# Editing a nanobody against an excinuclease ABC C subunit domain protein

The target is a bacterial excinuclease ABC C subunit domain protein.

Target sequence: MSPRRDWNVYMIRCTDGSLYTGIATDVQRRFREHRSGGVRAAKYFRGHHPEGIVFSRKVGSRRSALMVEAKIKKASKQVKEALIADPPLIDPWMPTGCKG

Starting nanobody, numbered sequentially rather than by an antibody scheme: QVQLQESGGGLVQAGGSLRLSCAASGSSVSDNFTGWYRQAPGKEREFVATIFSDGLILYADSVKGRFTISRDNAKNTVYLQMNSLKPEDTAVYYCAVWEFRRRRRRRAIFYWGQGTQVTVSS

This is the structural model for those sequences.
């Protein structure tokens, strides 16, 4: 297994219907950390219980993943829900080499 | 009841242009996600161009720079201007409206038109 992995952007649905956006090299592991409620969980989850991963996309470098994350975070709830329902809508925000 | 009526499709030579229209009733194009999707034979339906209630516009990479989506809120109509058409643009084009419901459980419902054929000959 390579010691270096591509970064992904992801969204987690919470039980109250809210969405959390983040980046990680291993989205499943990061979700487990958030769900555990320990010191590694994002502070957002102190008030919002994570229910499941609803969006995940490989991006590449950490820098590129942060740029895509920022676009998703600035987007309206309608746009975030559209990305979940039709994931290819994110393609215009992806770096050229990651478009799929 | 939401109804979507596409028009403007047809046969055109490569390099040519077409303008598609989608008249909506029963749903507001200004309040919802609206856009155009296409499906070529043997392929999955893919997004082409979308416009959101806040005015954000997204294009598939394959059409960026050649296609322009717009809407006329007074006519409750969405348009797709297609320029520099290529044979690979041949598909049935569908108008879509996605209503984000504010009911107890948030569920989005996609409404689709009947489709209009666009055929680009080489």
């Amino acid at each position: 297994m390579s010691p270096r992995r591509d970064w992904n952007v992801y969204m987690i649905r919470c039980t109250d219907g809210s969405l959390y956006t983040g980046i990680a090299t291993d989205v499943q592991r990061r979700f487990r950390e958030h769900r555990s409620g320990g010191v590694r969980a994002a502070k957002y989850f102190r008030g919002h219980h994570p229910e499941g991963i609803v969006f995940s996309r490989k991006v590449g470098s950490r820098r590129s993943a942060l740029m895509v994350e920022a676009k998703i975070k600035k987007a309206s709830k309608q746009v975030k829900e559209a990305l979940i329902a039709d994931p290819p809508l994110i393609d215009p925000w992806m770096p050229t080499g990651c478009k799929g | 009841q939401v109804q979507l009526q596409e028009s403007g499709g047809g046969l055109v030579q490569a390099g040519g242009s077409l303008r598609l229209s989608c008249a909506a009733s029963g749903s507001s194009v200004s309040d919802n996600f609206t856009g155009w999707y296409r499906q070529a034979p043997g392929k999955e339906r893919e997004f082409v161009a979308t416009i959101f209630s806040d005015g954000l516009i997204l294009y598939a990479d394959s059409v960026k720079g050649r296609f322009t989506i717009s809407r006329d809120n007074a006519k409750n109509t969405v348009y797709l201007q297609m320029n520099s058409l290529k044979p690979e643009d041949t598909a049935v084009y569908y108008c879509a409206v996605w209503e984000f419901r504010r009911r107890r459980r948030r569920r989005a419902i996609f409404y689709w038109g009947q489709g209009t054929q666009v055929t680009v000959s080489s």

Every structure and effect on binding below is computed, not measured in an experiment.

## F to W at position 52, Y to I at position 59

This variant shows a large predicted loss in affinity. In the starting binder, F52 in CDR2 rests against the target's helical Q78, V79 and A82, while Y59 only grazes target P92. The variant has no reliable modelled pose. The bigger W ring may not fit against the helix, though the two edits cannot be separated.

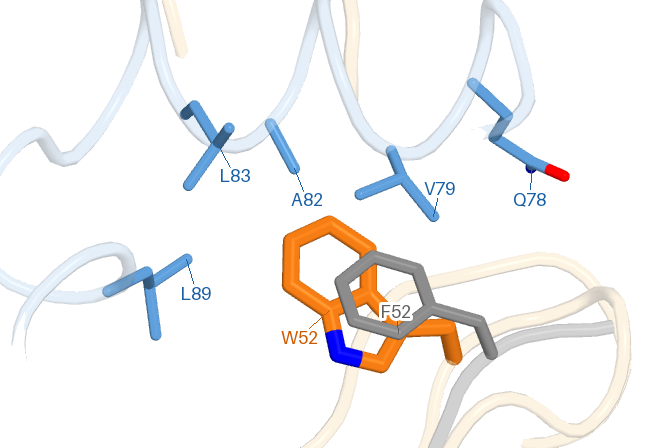
F to W at position 52 near target Q78, V79, A82, L83 and L89, with the old side chain gray, the new one orange and target residues blue. These views use one predicted model apiece and draw its polar contacts as dashes; some don't hold up in repeat predictions, and the text doesn't count them.

## F to L at position 100, R to P at position 106

The predicted outcome is better engagement of the target, making this the running best. In CDR3, F100 lies against target K77 and E81, and L100 keeps only E81. R106 holds a positive charge near target K77, whereas P106 nestles against target R13 and E81. Relief of that repulsion plausibly helps, but either edit could contribute.

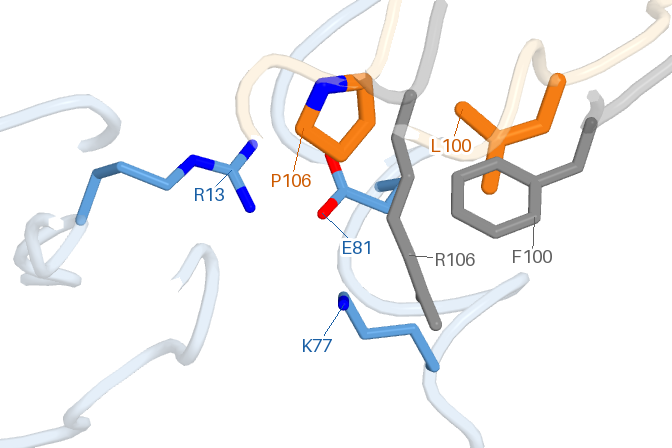
R to P at position 106 and F to L at position 100, with target R13, K77 and E81.

## F to P at position 52, L to I at position 100, R to Y at position 105

Applied to the running best, these edits are predicted to strongly disfavor binding. No dependable pose emerges. P removes the ring that covers target Q78, V79 and A82 and may distort CDR2. I reshapes the side chain beside target E81, and Y cannot reproduce R105's salt bridge to target E51.

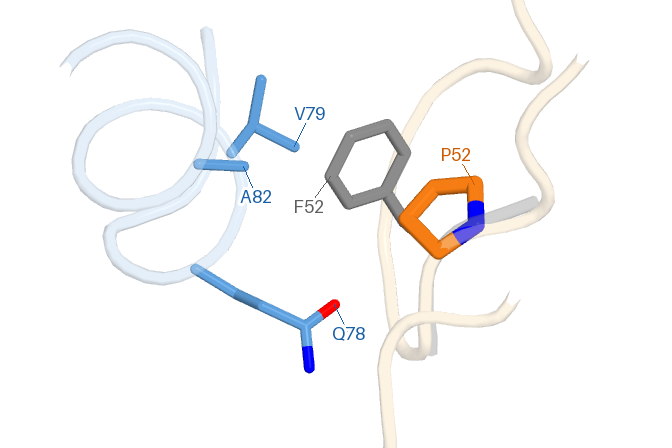
F to P at position 52, overlaid on the earlier pose, with target Q78, V79 and A82.

## N to D at position 32, L to I at position 56

Drop this variant: it is predicted to bind much worse. CDR1 position 32 only brushes target Q78 either way. In CDR2, L56 sits against target V79, which I56 hardly reaches, perhaps because it branches closer to the backbone. Binder F33 also loses target L89, and a new hydrogen bond from binder D54 to target S76 apparently does not compensate.

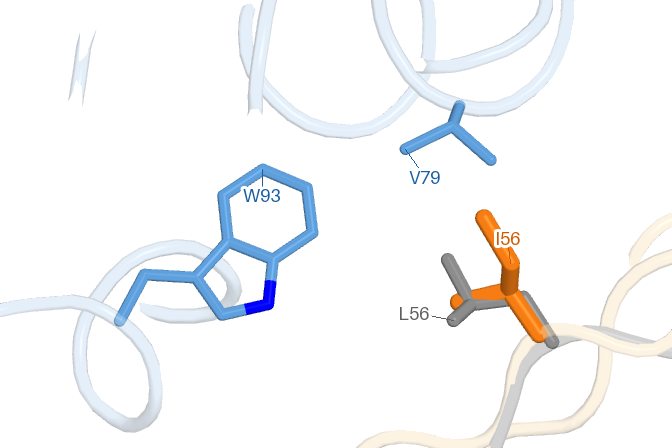
L to I at position 56, with target V79 and W93.

## R to K at position 104, P to V at position 106, A to D at position 108

Predicted binding is far weaker than for the running best. These CDR3 edits cost position 104 its contact with target D16, and position 106 its contacts with R13 and E81. A108 skims target A85, whereas D108 puts a negative charge near target E81, a likely repulsion. Binder D31 and T50 also lose their contacts with target Q78 and L89, respectively.

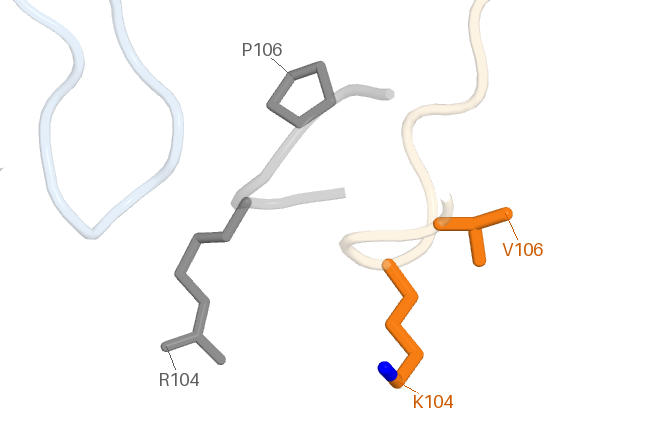
R to K at position 104 and P to V at position 106, with the old binder overlaid on the new pose and no target residue close enough to draw.

## D to W at position 31, N to V at position 32, L to I at position 56

Modelled against the target, this variant loses a great deal of affinity. It has no trustworthy pose to compare with D31's backbone hydrogen bond to target Q78 or L56's contact with V79. Both variants with I56 fare badly, but both also change N32, so the cause stays open.

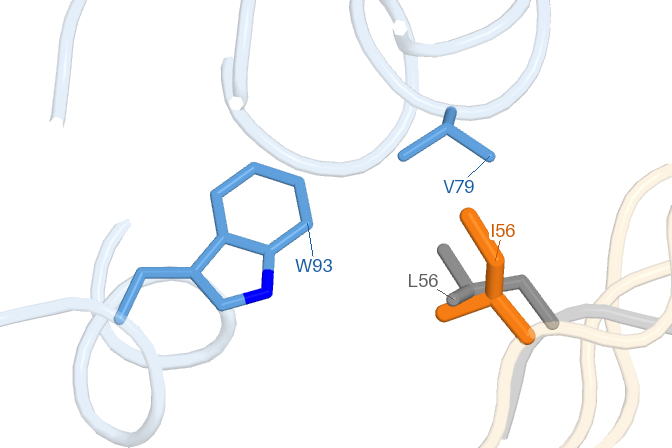
L to I at position 56, beside target V79 and W93.

## F to L at position 52, Y to F at position 59

The predicted outcome for engagement is a large loss, with no clear placement on the target. Y59 loses just a hydroxyl at the edge of the interface, by target P92. I suspect position 52 more: L stays hydrophobic but lacks a flat ring to lay across target Q78, V79 and A82.

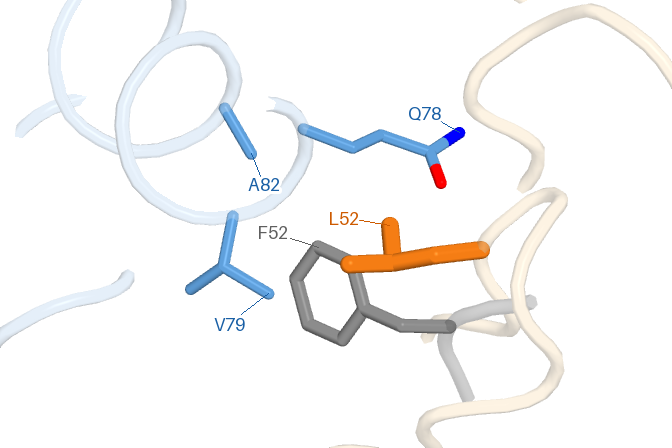
F to L at position 52, with target Q78, V79 and A82.

## F to Y at position 33, F to R at position 52, R to I at position 104

Together, these edits are expected to weigh heavily against binding. The pose becomes uncertain. Y adds a hydroxyl to a CDR1 ring touching target Q78 and L89, and I replaces the side chain against target D16. R52 would bring charge to the nonpolar V79 and A82 patch, probably a poor match.

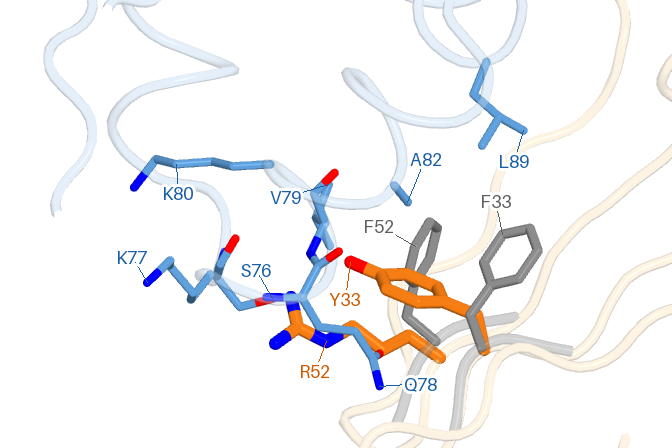
F to R at position 52 and F to Y at position 33, overlaid on the earlier pose, with target S76 through K80, A82 and L89.

## R to L at position 105

This variant brings no real predicted gain or loss, and the running best stays. R105 forms a salt bridge with E51 on a target strand, while L105 finds no lasting partner. The bridge seems dispensable, perhaps because water competes for both charges.

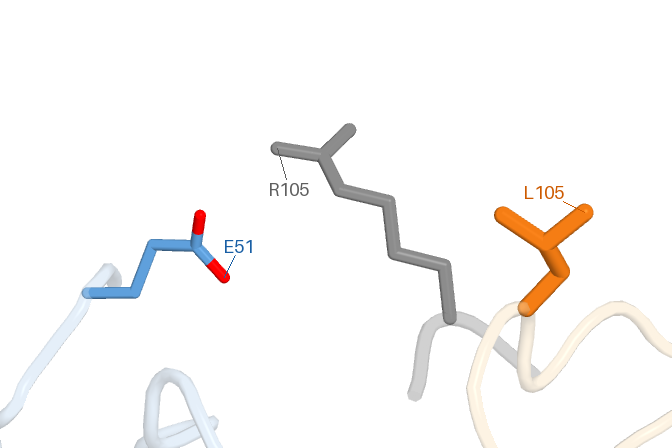
R to L at position 105, with target E51.

## L to I at position 100

Predicted binding is about equal to that of the running best, which keeps L. Both isomers lie against target E81, so branching seems unimportant here. That makes I100 an unlikely sole cause of the earlier loss alongside P52 and Y105.

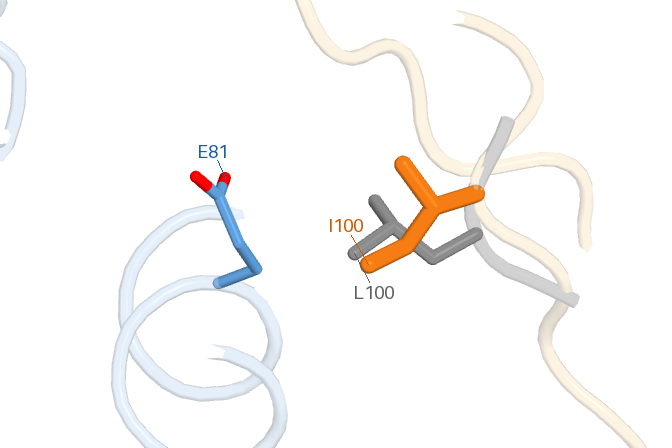
L to I at position 100, with target E81.

## Y to M at position 59, W to Y at position 98

This variant shows essentially no change in predicted affinity, and neither edit is kept. M59 grazes target P92 just as Y does. In CDR3, W98 covers target Q78, E81, A82 and A85, while Y98 gives up Q78 and hydrogen-bonds to the E81 backbone. Position 59 apparently needs no ring, which adds suspicion to position 52 in the earlier pairs.

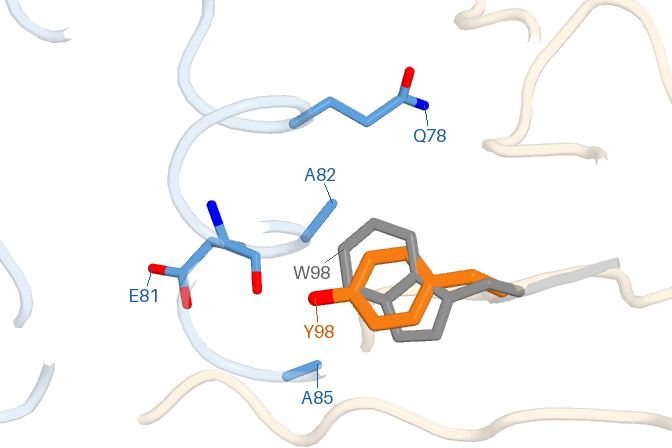
W to Y at position 98, with target Q78, E81, A82 and A85.

## W to L at position 98

The outcome is a predicted improvement, and L98 joins the running best. L keeps the small, nonpolar A82 and A85 of the target and releases the polar Q78 and E81. Binder P106 gains target G17. A compact side chain may let CDR3 settle better than either aromatic ring does.

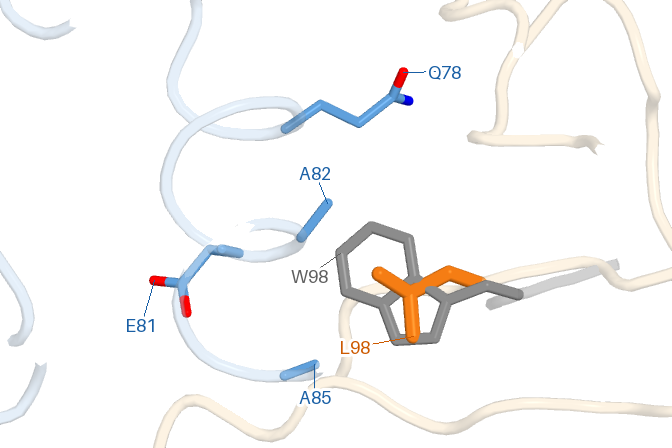
W to L at position 98, with target Q78, E81, A82 and A85.

## D to K at position 31

Applied to the running best, this edit is predicted to be binding-neutral and is not kept. Both residues hydrogen-bond to target Q78 through the backbone, which probably explains why reversing the charge matters so little.

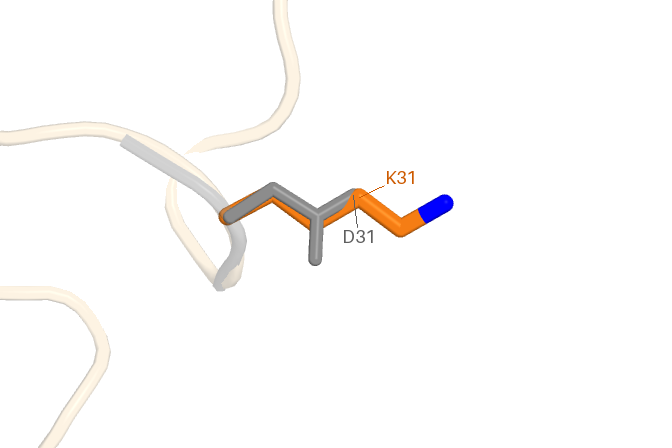
D to K at position 31, with no target residue close enough to draw.

## R to G at position 103

The model gives no gain and no loss, so R stays. Neither residue has a persistent target contact, and this CDR3 side chain seems to contribute little.

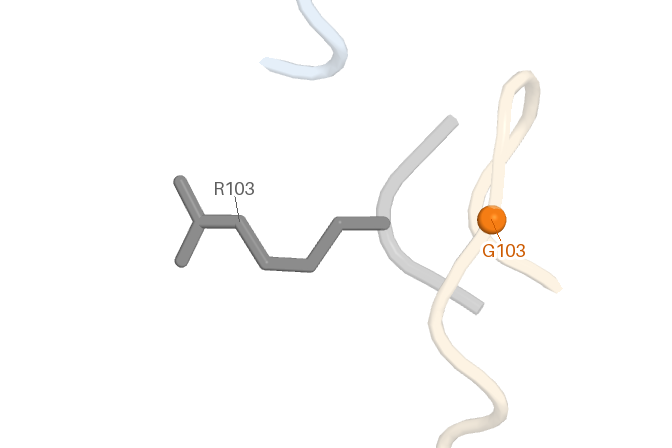
R to G at position 103, where no target residue is near enough to draw.

## P to A at position 106

Predicted binding roughly matches the running best, which retains P. P106 rests on target R13 and G17, while A106 merely brushes E81. Those contacts look optional, so any earlier benefit at this position may have come from removing R.

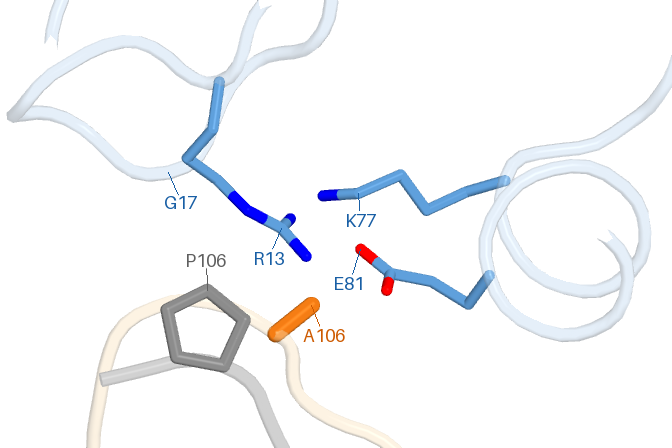
P to A at position 106, with target R13, G17, K77 and E81.

## F to A at position 33, T to V at position 34, A to V at position 108

This variant gains predicted affinity and becomes the running best. F33 contacts target Q78, A82 and L89, whereas A33 only skims Q78. Position 34 has no stable target contact either way. V108 turns A's glancing contact with target E81 and A85 into firm packing.

Elsewhere, binder L58 gains target L89 and L100 gains K77, while T50 loosens from L89 and L98 from A82 and A85. The gain may reflect this broad repacking, and no single edit can be credited.

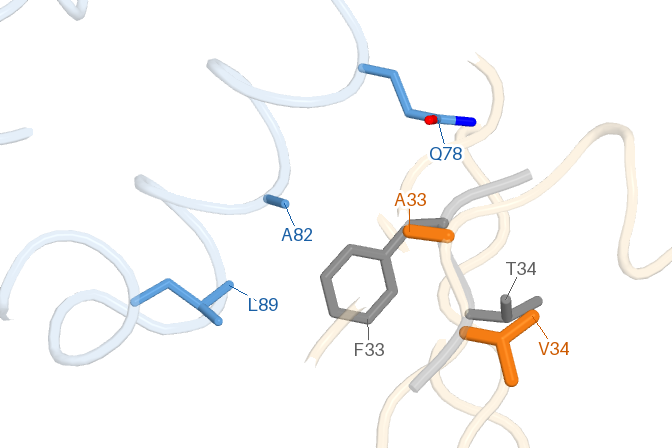
F to A at position 33 and T to V at position 34, with target Q78, A82 and L89.

## L to I at position 58

Predicted engagement is about unchanged, so L stays. In CDR2, L58 spans target L89, P92 and W93. I58 keeps the last two, and binder L100 loses target K77. Hydrophobic contact with P92 and W93 may be enough.

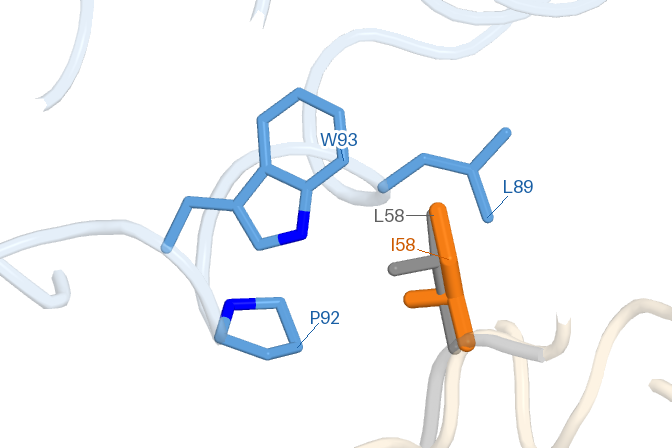
L to I at position 58, with target L89, P92 and W93.

## D to P at position 54, L to N at position 100, P to I at position 106

These edits are predicted to disfavor binding and are discarded. Position 54 in CDR2 shifts its faint contact from target S76 to Q78, and neighboring binder S53 loses a hydrogen bond to Q78, possibly because P constrains the loop. Polar N100 only grazes target Q78 and E81, where L lies along K77 and E81. I106 loses target R13 and G17.

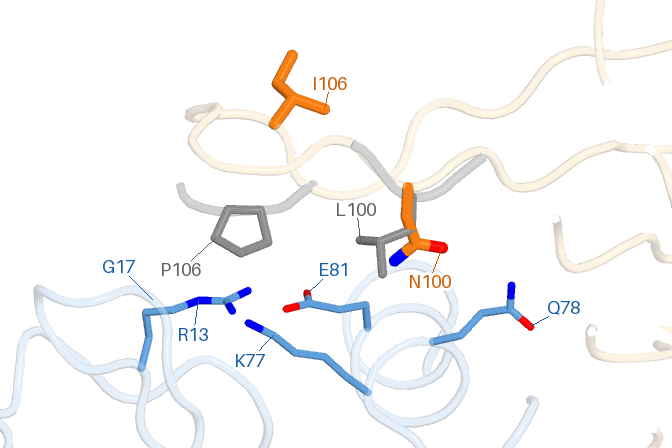
L to N at position 100 and P to I at position 106, with target R13, G17, K77, Q78 and E81.

## T to V at position 50, R to D at position 104

This variant is predicted to be neither better nor worse, and is not kept. In CDR2, V50 firms up T's light contact with target L89. D104 loses R's faint contacts with target T15, D16 and G17. Both effects may be small, or they may cancel.

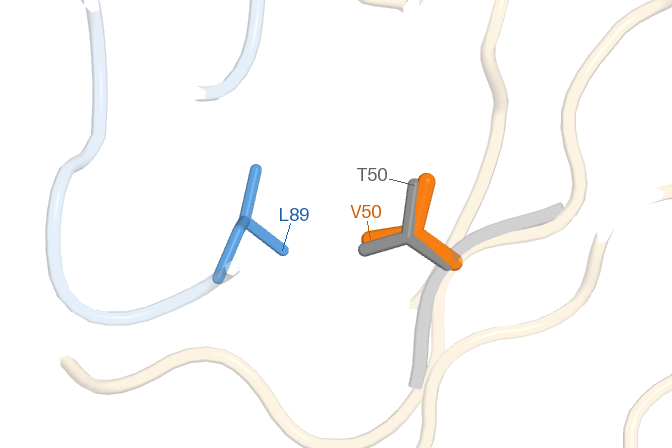
T to V at position 50, with target L89.

## What this target wants from a binder

The overall best carries F to A at position 33, T to V at 34, W to L at 98, F to L at 100, R to P at 106 and A to V at 108. It is predicted to bind far better than the start, with a confidently modelled interface.

Final sequence: QVQLQESGGGLVQAGGSLRLSCAASGSSVSDNAVGWYRQAPGKEREFVATIFSDGLILYADSVKGRFTISRDNAKNTVYLQMNSLKPEDTAVYYCAVLELRRRRRPRVIFYWGQGTQVTVSS

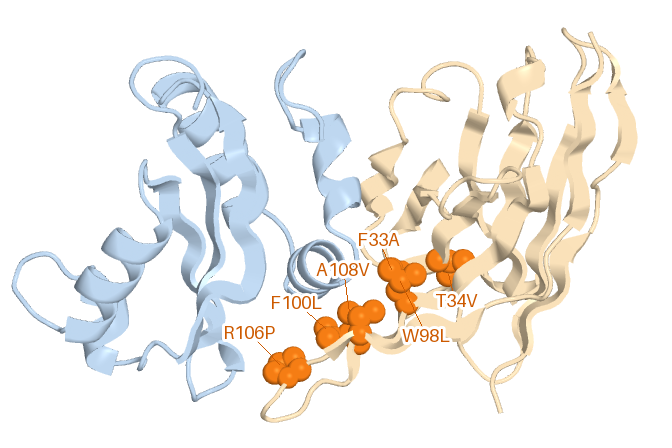
The final complex, with the target pale blue, the binder pale orange and side chains that differ from the start as orange spheres.

The predictions favor hydrophobic coverage of the target's helical face. Keep binder F52 over Q78, V79 and A82, and L56 against V79. Every variant replacing either fares much worse, although each includes other edits. Binder position 58 accepts L or I against P92 and W93.

Binder S53 and the D31 backbone hydrogen-bond to target Q78. In the framework, Y37 hydrogen-bonds to target D86, F47 covers P88, L89 and P92, and D61 forms a salt bridge with K99. S53 and these framework residues are never varied, so their importance is inferred from contacts alone.

In CDR3, the predictions favor modest aliphatic side chains: L over W at 98, L or I at 100, P or A at 106, and V at 108, which shares target A85 with binder F110. The arginines at 103 to 105 appear replaceable. Variants with positive charge near target K77, negative charge near E81 or polar N at binder position 100 are predicted to do worse, so those features are best avoided, though none is tested alone.